Designing a minibinder against Ras association domain-containing protein 9

The target is the Ras-associating domain of human Ras association domain-containing protein 9.

Target sequence: EEKEIVVWVCQEEKLVCGLTKRTTSADVIQALLEEHEATFGEKRFLLGKPSDYCIIEKWRGSERVLPPLTRILKLWKAWGDEQPNMQFVLVKADA

Starting binder: SPPPFGAHPLTLLDKLRAMMRYGGPAEDILRIYRRLRATGELDRRQARRLRDQVRAAVARRRAAQ

Co-folded model of the target and the binder:
Amino acid sequence: EEKEIVVWVCQEEKLVCGLTKRTTSADVIQALLEEHEATFGEKRFLLGKPSDYCIIEKWRGSERVLPPLTRILKLWKAWGDEQPNMQFVLVKADA
Amino acid sequence: SPPPFGAHPLTLLDKLRAMMRYGGPAEDILRIYRRLRATGELDRRQARRLRDQVRAAVARRRAAQ
Repeated sequence: EEKEIVVWVCQEEKLVCGLTKRTTSADVIQALLEEHEATFGEKRFLLGKPSDYCIIEKWRGSERVLPPLTRILKLWKAWGDEQPNMQFVLVKADA
Repeated sequence: SPPPFGAHPLTLLDKLRAMMRYGGPAEDILRIYRRLRATGELDRRQARRLRDQVRAAVARRRAAQ
């Protein structure tokens, strides 16, 4: 039973744990920004509001922006055998 | 009970587990495993269990090629 995903944040891999079938892309964004804040404090460099960010789904050179309410575990599991060729990446809208 | 919802930096152990679960070349799995063993962070029991998992994962990949 998969309850974890990997998301790239600024060229670093982050493990997001404790997902449920109801966890959304927006929930994951919040968790990633909270981890960044906890790690860097006043030296944090991801300064936008959570709504300024999205997760993109990269697959073999193609990209798709995930809507905030996307059920991200369901999406991840749907990739099946292609999971090794797919990456989630946190991006800011103007990056 | 399951771990609480949150994010963490991906450790070498996390990376190895992900590579074994989602696919990855056998040689990369072996390389990461050797690096993890070199850190000395695994106790004997952890190291033995992980070695067995790594051997199985590598064997599966080599048999498929």

All structures and effects on binding here are a prediction model's presumably reasonable guesses, not measurements.

Q: What does A7I+K15N+Y22T do to the starting binder, our first incumbent?

A: Predicted binding hardly changes, so the incumbent stays. Binder position 7 lies in a strand, and 15 and 22 in the first helix, but neither design is placed reliably on the target.

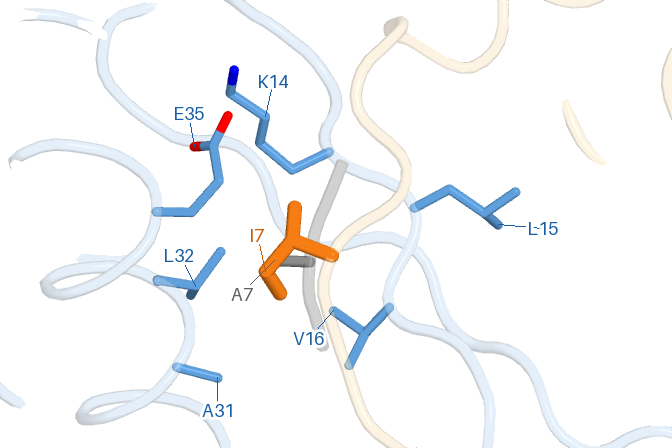
A7I is shown with the old side chain gray, the new one orange, and target residues including V16, L32 and E35 blue. Dashes in these pictures mark polar contacts in a single prediction; only those that persist from model to model count as bonds in the text.

Q: How does A7V+Y22N fare?

A: It comes out level in the prediction and is not kept. Contacts do become readable: binder V7 rests against target K14, V16, A31, L32 and E35, while binder N22 grazes target W76, Q83 and P84.

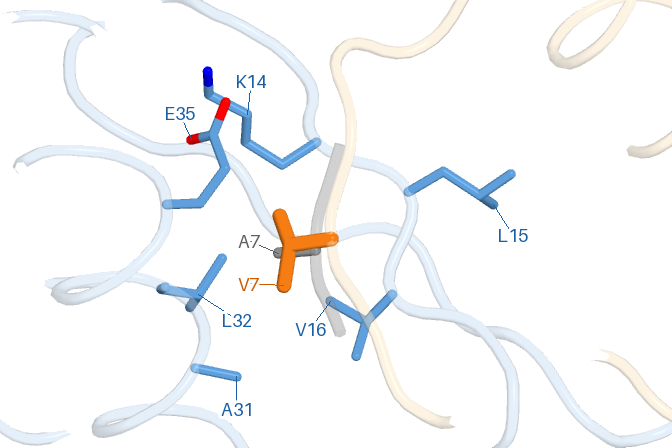
A7V is shown with target K14, V16, A31, L32 and E35.

Q: What about K15N alone?

A: It is predicted to bind worse and is dropped. The binder's helix loses a positive charge that may matter, but the placement is too uncertain to identify a partner.

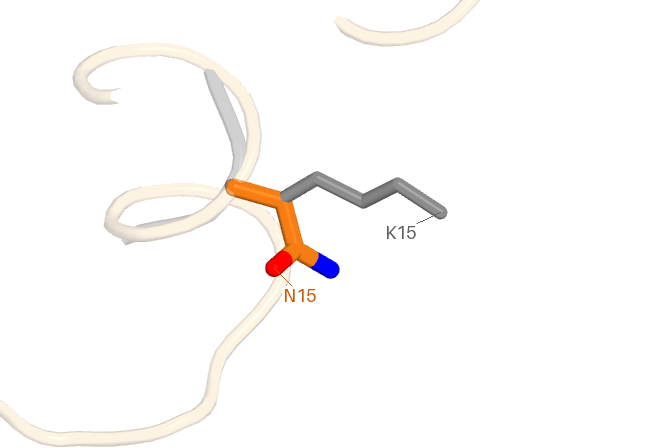
K15N is shown with the old binder overlaid on the new pose and no target residue nearby.

Q: What follows from P2D+P4S, in the binder's opening loop?

A: Predicted affinity holds steady, and the incumbent remains. Replacing prolines should loosen the loop, but no dependable binding arrangement emerges.

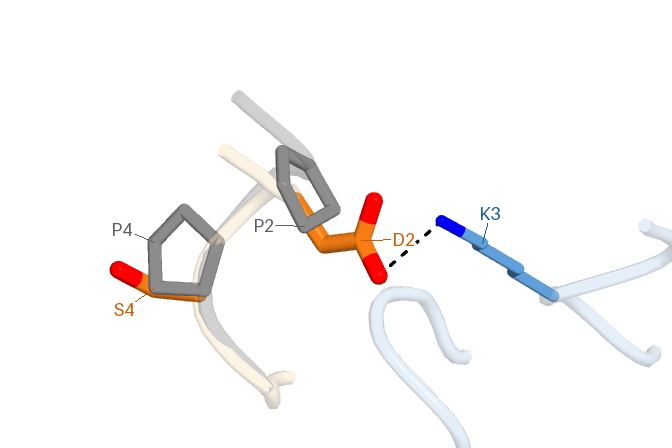
P2D and P4S appear with target K3.

Q: And L10D, in the loop after the binder's strand?

A: Predicted affinity falls, so leucine stays. Trading a hydrophobic side chain for a charge could cost packing, though there are no reliable contacts to confirm it.

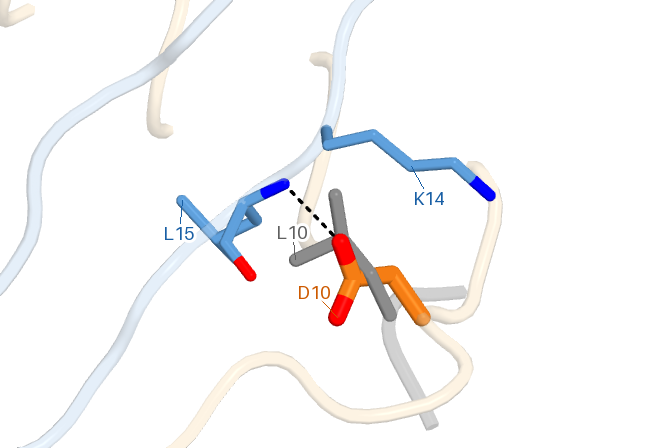
L10D is shown in an overlay with target K14 and L15.

Q: How does P3W+F5N+Y22Q compare?

A: It is a poorer predicted binder and is discarded. The opening loop and first helix change together, and with the placement unresolved, no single substitution can be blamed.

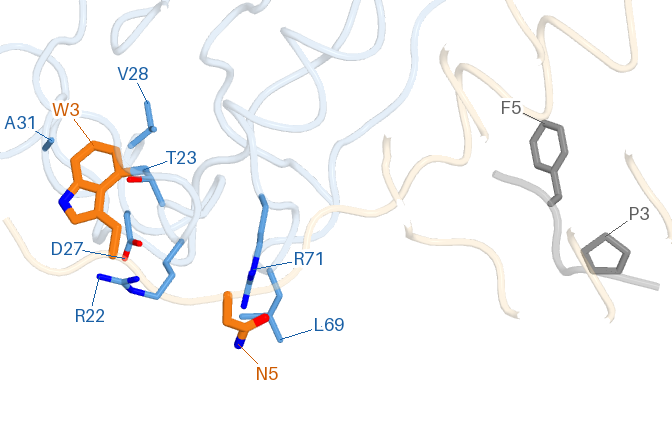
P3W and F5N are overlaid near target T23, D27, V28 and A31.

Q: What does Y22N do by itself?

A: It comes out slightly ahead in the prediction and becomes the incumbent. The binder now has a defined position, but its small, polar N22 only brushes target E2, which explains little.

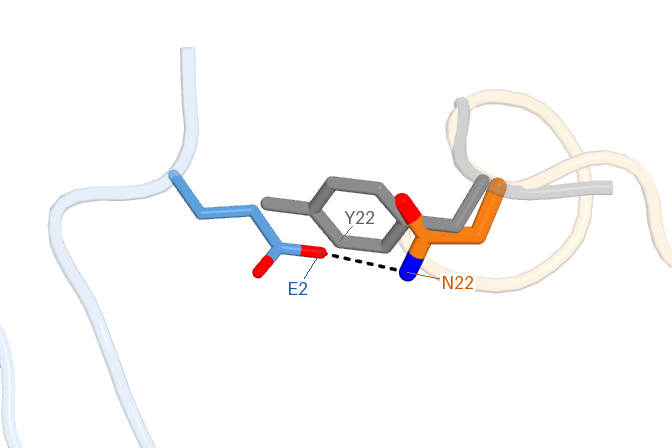
Y22N is shown in an overlay beside target E2.

Q: What happens with P4W?

A: Predicted binding is about the same, and proline stays. Binder P4 skimmed target C17 and G18, whereas tryptophan leans on target E2. Binder P2 gains contact with target G18 and T20 while binder A7 loses target A31, perhaps an even trade.

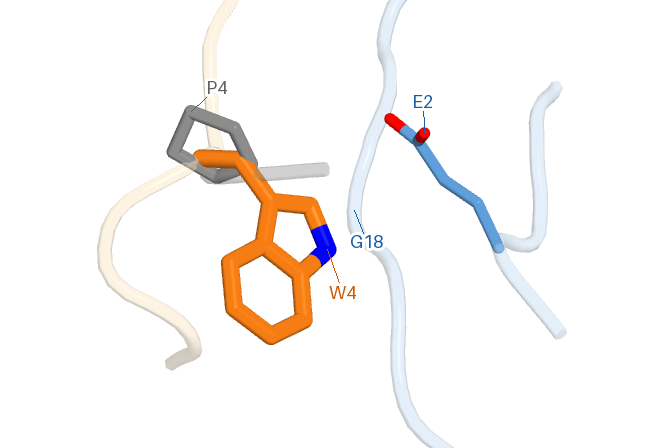
P4W appears with target E2 and G18.

Q: Where does F5L+H8K lead?

A: Predicted affinity rises slightly, and both are kept. Like phenylalanine, binder L5 covers a largely hydrophobic patch including target V16, L19 and A31. Binder K8 preserves histidine's packing and backbone hydrogen bond with target L15. Such similar contacts leave the gain unexplained.

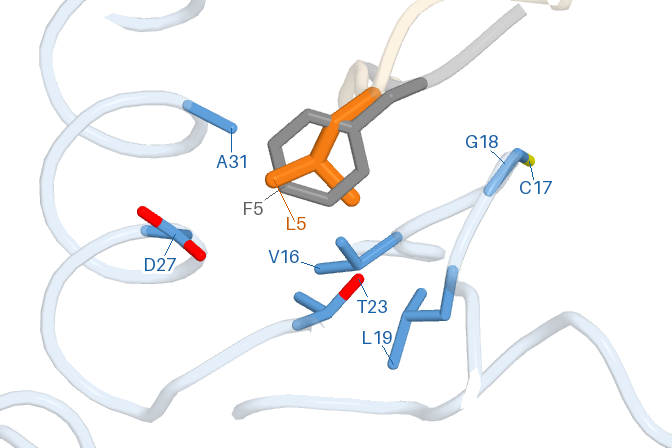
F5L is shown with target V16, L19, T23, D27 and A31.

Q: What about R45E, in the binder's third helix?

A: The prediction barely moves, so the incumbent stands. Neither side chain holds a contact with the target, which probably explains why reversing the charge matters so little.

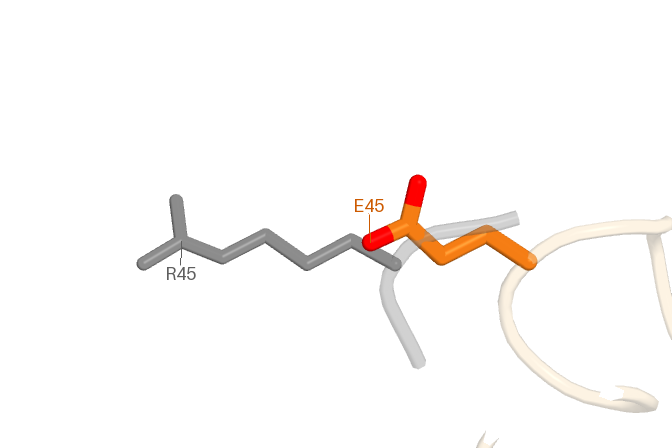
R45E is shown with no target residue close enough to draw.

Q: How does G6E+A18R+R55Y do?

A: It is predicted to bind better and takes over as incumbent. Where binder A18 made no lasting contact, arginine reaches from the first helix to form a salt bridge with target E4 and lie against target V6 and L15. Binder E6 keeps the backbone hydrogen bond to target C17, and position 55 stays off the interface. A18R is the likeliest contributor, though it is not isolated.

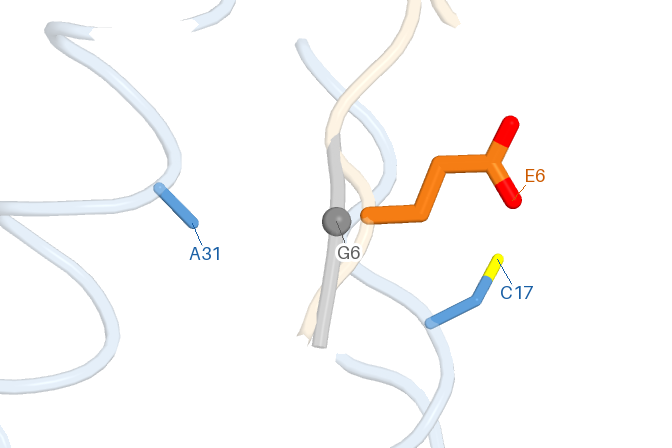
G6E appears with target C17 and A31.

Q: What comes of E6R+K15A?

A: Predicted affinity is essentially unchanged, and neither is adopted. Binder K15's salt bridge to target E13 disappears, while binder R6 and R17 pair with target E2 and E4, respectively. The new bridges may offset the loss.

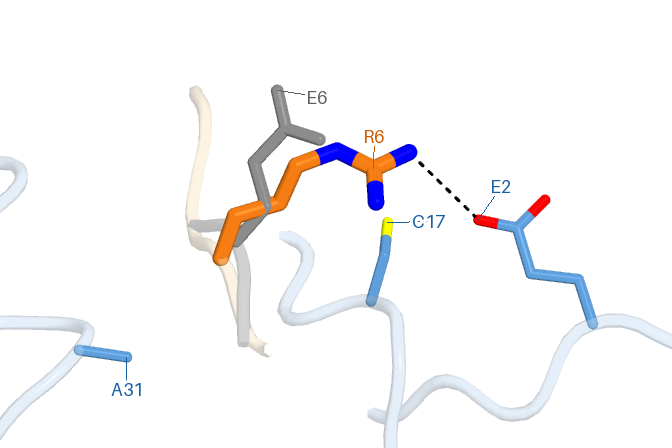
E6R is shown with target E2, C17 and A31.

Q: And N22F, in the first helix?

A: This substitution is predicted to improve binding and is carried forward. Asparagine only grazed target W76 and Q83, whereas phenylalanine settles against W76. An aromatic ring plausibly suits that tryptophan, although the original tyrosine was slightly behind asparagine in the starting background.

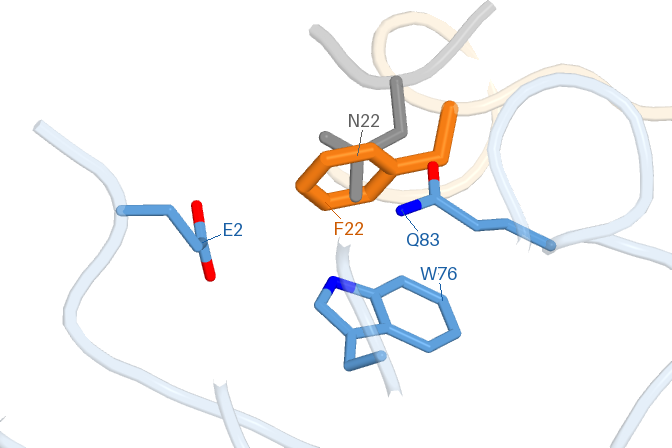
N22F appears with target E2, W76 and Q83.

Q: What does K15H+R21Y do in that same helix?

A: Predicted affinity falls sharply, and the incumbent stays. Binder R21 hardly reached target E2, and tyrosine hydrogen-bonds to target E1 and E2, but binder H15 gives up the salt bridge to target E13. That loss may hurt more here than with E6R+K15A because no new bridge replaces it, though R21Y could share the blame.

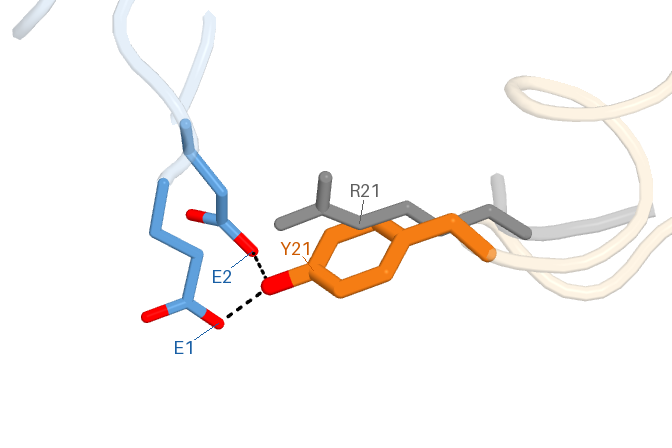
R21Y is shown with target E1 and E2.

Q: How does L5W+F22N compare?

A: It ties in the prediction and is set aside. Binder W5 reaches target T20 but leaves V16, G18, V28 and A31, while binder N22 exchanges packing against target W76 for a hydrogen bond to target E2. Added contacts from binder E6, A7 and R18 may compensate.

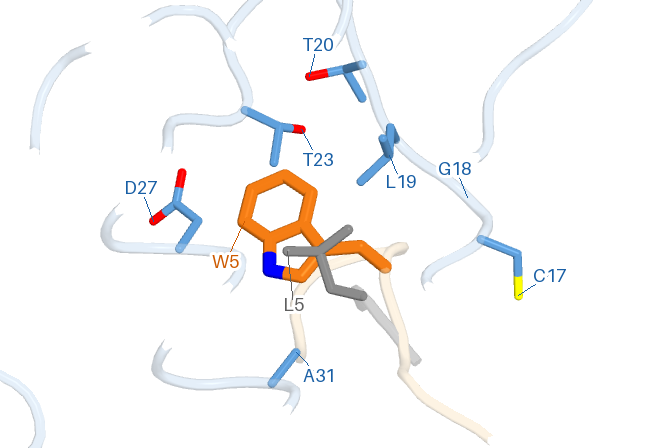
L5W appears with target L19, T20, T23 and D27.

Q: What about A7R+K8M+K15Y?

A: It is predicted to bind far worse and is rejected. Binder A7 had nestled against target L32 and E35, binder K8 paired with target L15, and binder K15 bridged to target E13. Now the binder cannot be placed reliably. Crowding by arginine or the lost bridge might be responsible, but this step cannot separate the causes.

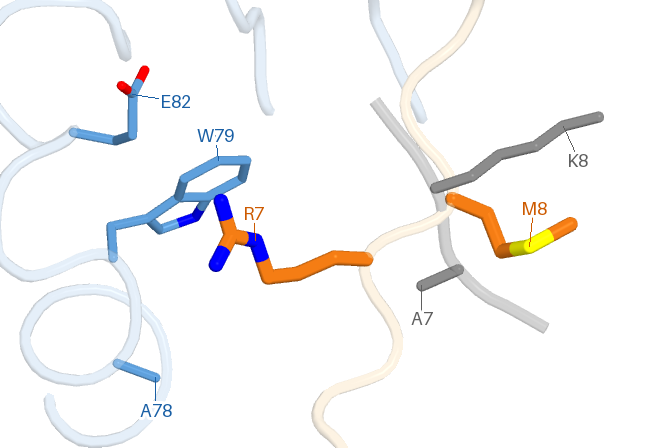
A7R and K8M are shown in an overlay with target A78, W79 and E82.

Q: What results from A7V+G24F?

A: This is a better predicted binder and the new incumbent. Binder V7, a good strand former, retains alanine's contacts and adds target K14, V16 and A31. In a binder loop, F24 rests on target P84, which glycine scarcely reached. Both add nonpolar contact, but neither is isolated, and A7V+Y22N was neutral earlier.

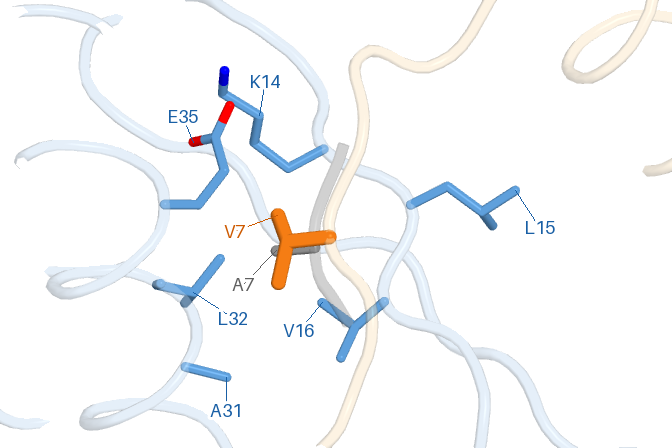
A7V is shown among target K14, V16, A31, L32 and E35.

Q: What does P9E do in the binder's strand?

A: It comes out slightly behind in the prediction, so proline stays. Proline lightly touched target E12 through L15. Glutamate forms a salt bridge with target K14 but also approaches target E12, and that repulsion may outweigh the attraction.

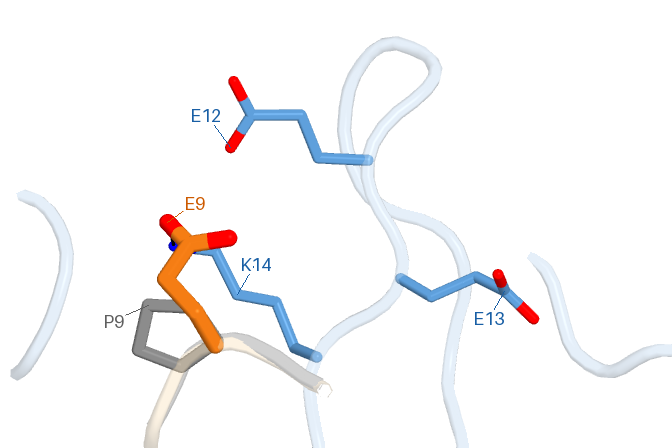
P9E appears with target E12, E13 and K14.

Q: How does L5Y+V58N fare?

A: Predicted binding is much the same, and the incumbent holds. Binder Y5 adds a hydrogen bond to target T23 but loses packing against target V16 and V28, possibly a balanced exchange. Binder position 58, in the third helix, has no stable contact either way.

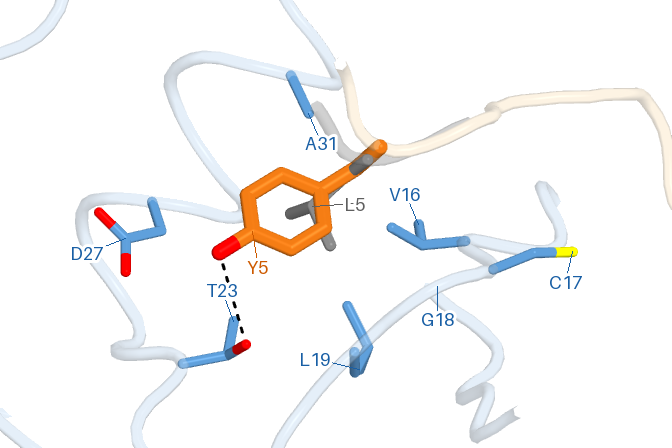
L5Y is shown with target V16, L19, T23, D27 and A31.

The best design overall carries F5L+G6E+A7V+H8K+A18R+Y22F+G24F+R55Y. It is predicted to bind far better than the start, with a confidently modelled interface.

Final binder: SPPPLEVKPLTLLDKLRRMMRFGFPAEDILRIYRRLRATGELDRRQARRLRDQVYAAVARRRAAQ

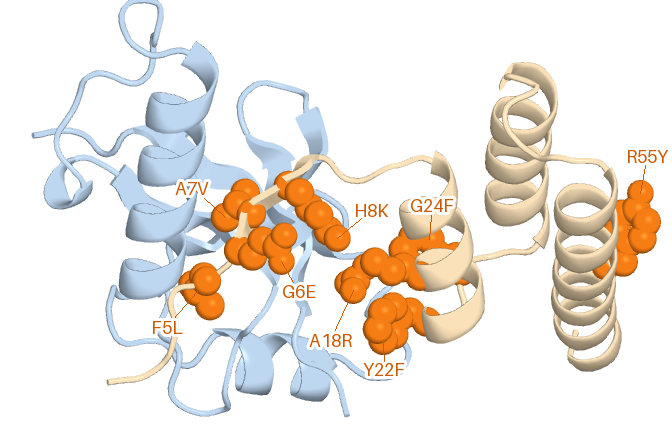
The final complex shows the target in pale blue, the binder in pale orange, and side chains that differ from the start as orange spheres.

The predictions favor a binder that pairs with the target's strand, with backbone hydrogen bonds from binder positions 6, 8 and 10 to target C17, L15 and E13. Around this pairing they favor hydrophobic side chains: leucine at binder position 5 for target V16, L19 and V28, with aromatics apparently tolerated, a compact valine at 7 for target A31 and L32, and leucine at 10 for target V6 and L15.

From the binder's first helix, they favor positive charges at 15 and 18, facing target E13 and E4. Phenylalanines at binder positions 22 and 24 extend the interface to target W76 and P84, with more direct evidence for 22.

They disfavor acidic residues at binder positions 9 and 10, losing the charge at 15 without compensation, and possibly a long charged side chain at 7. The positions tried in the third helix offer no steady contact with this target.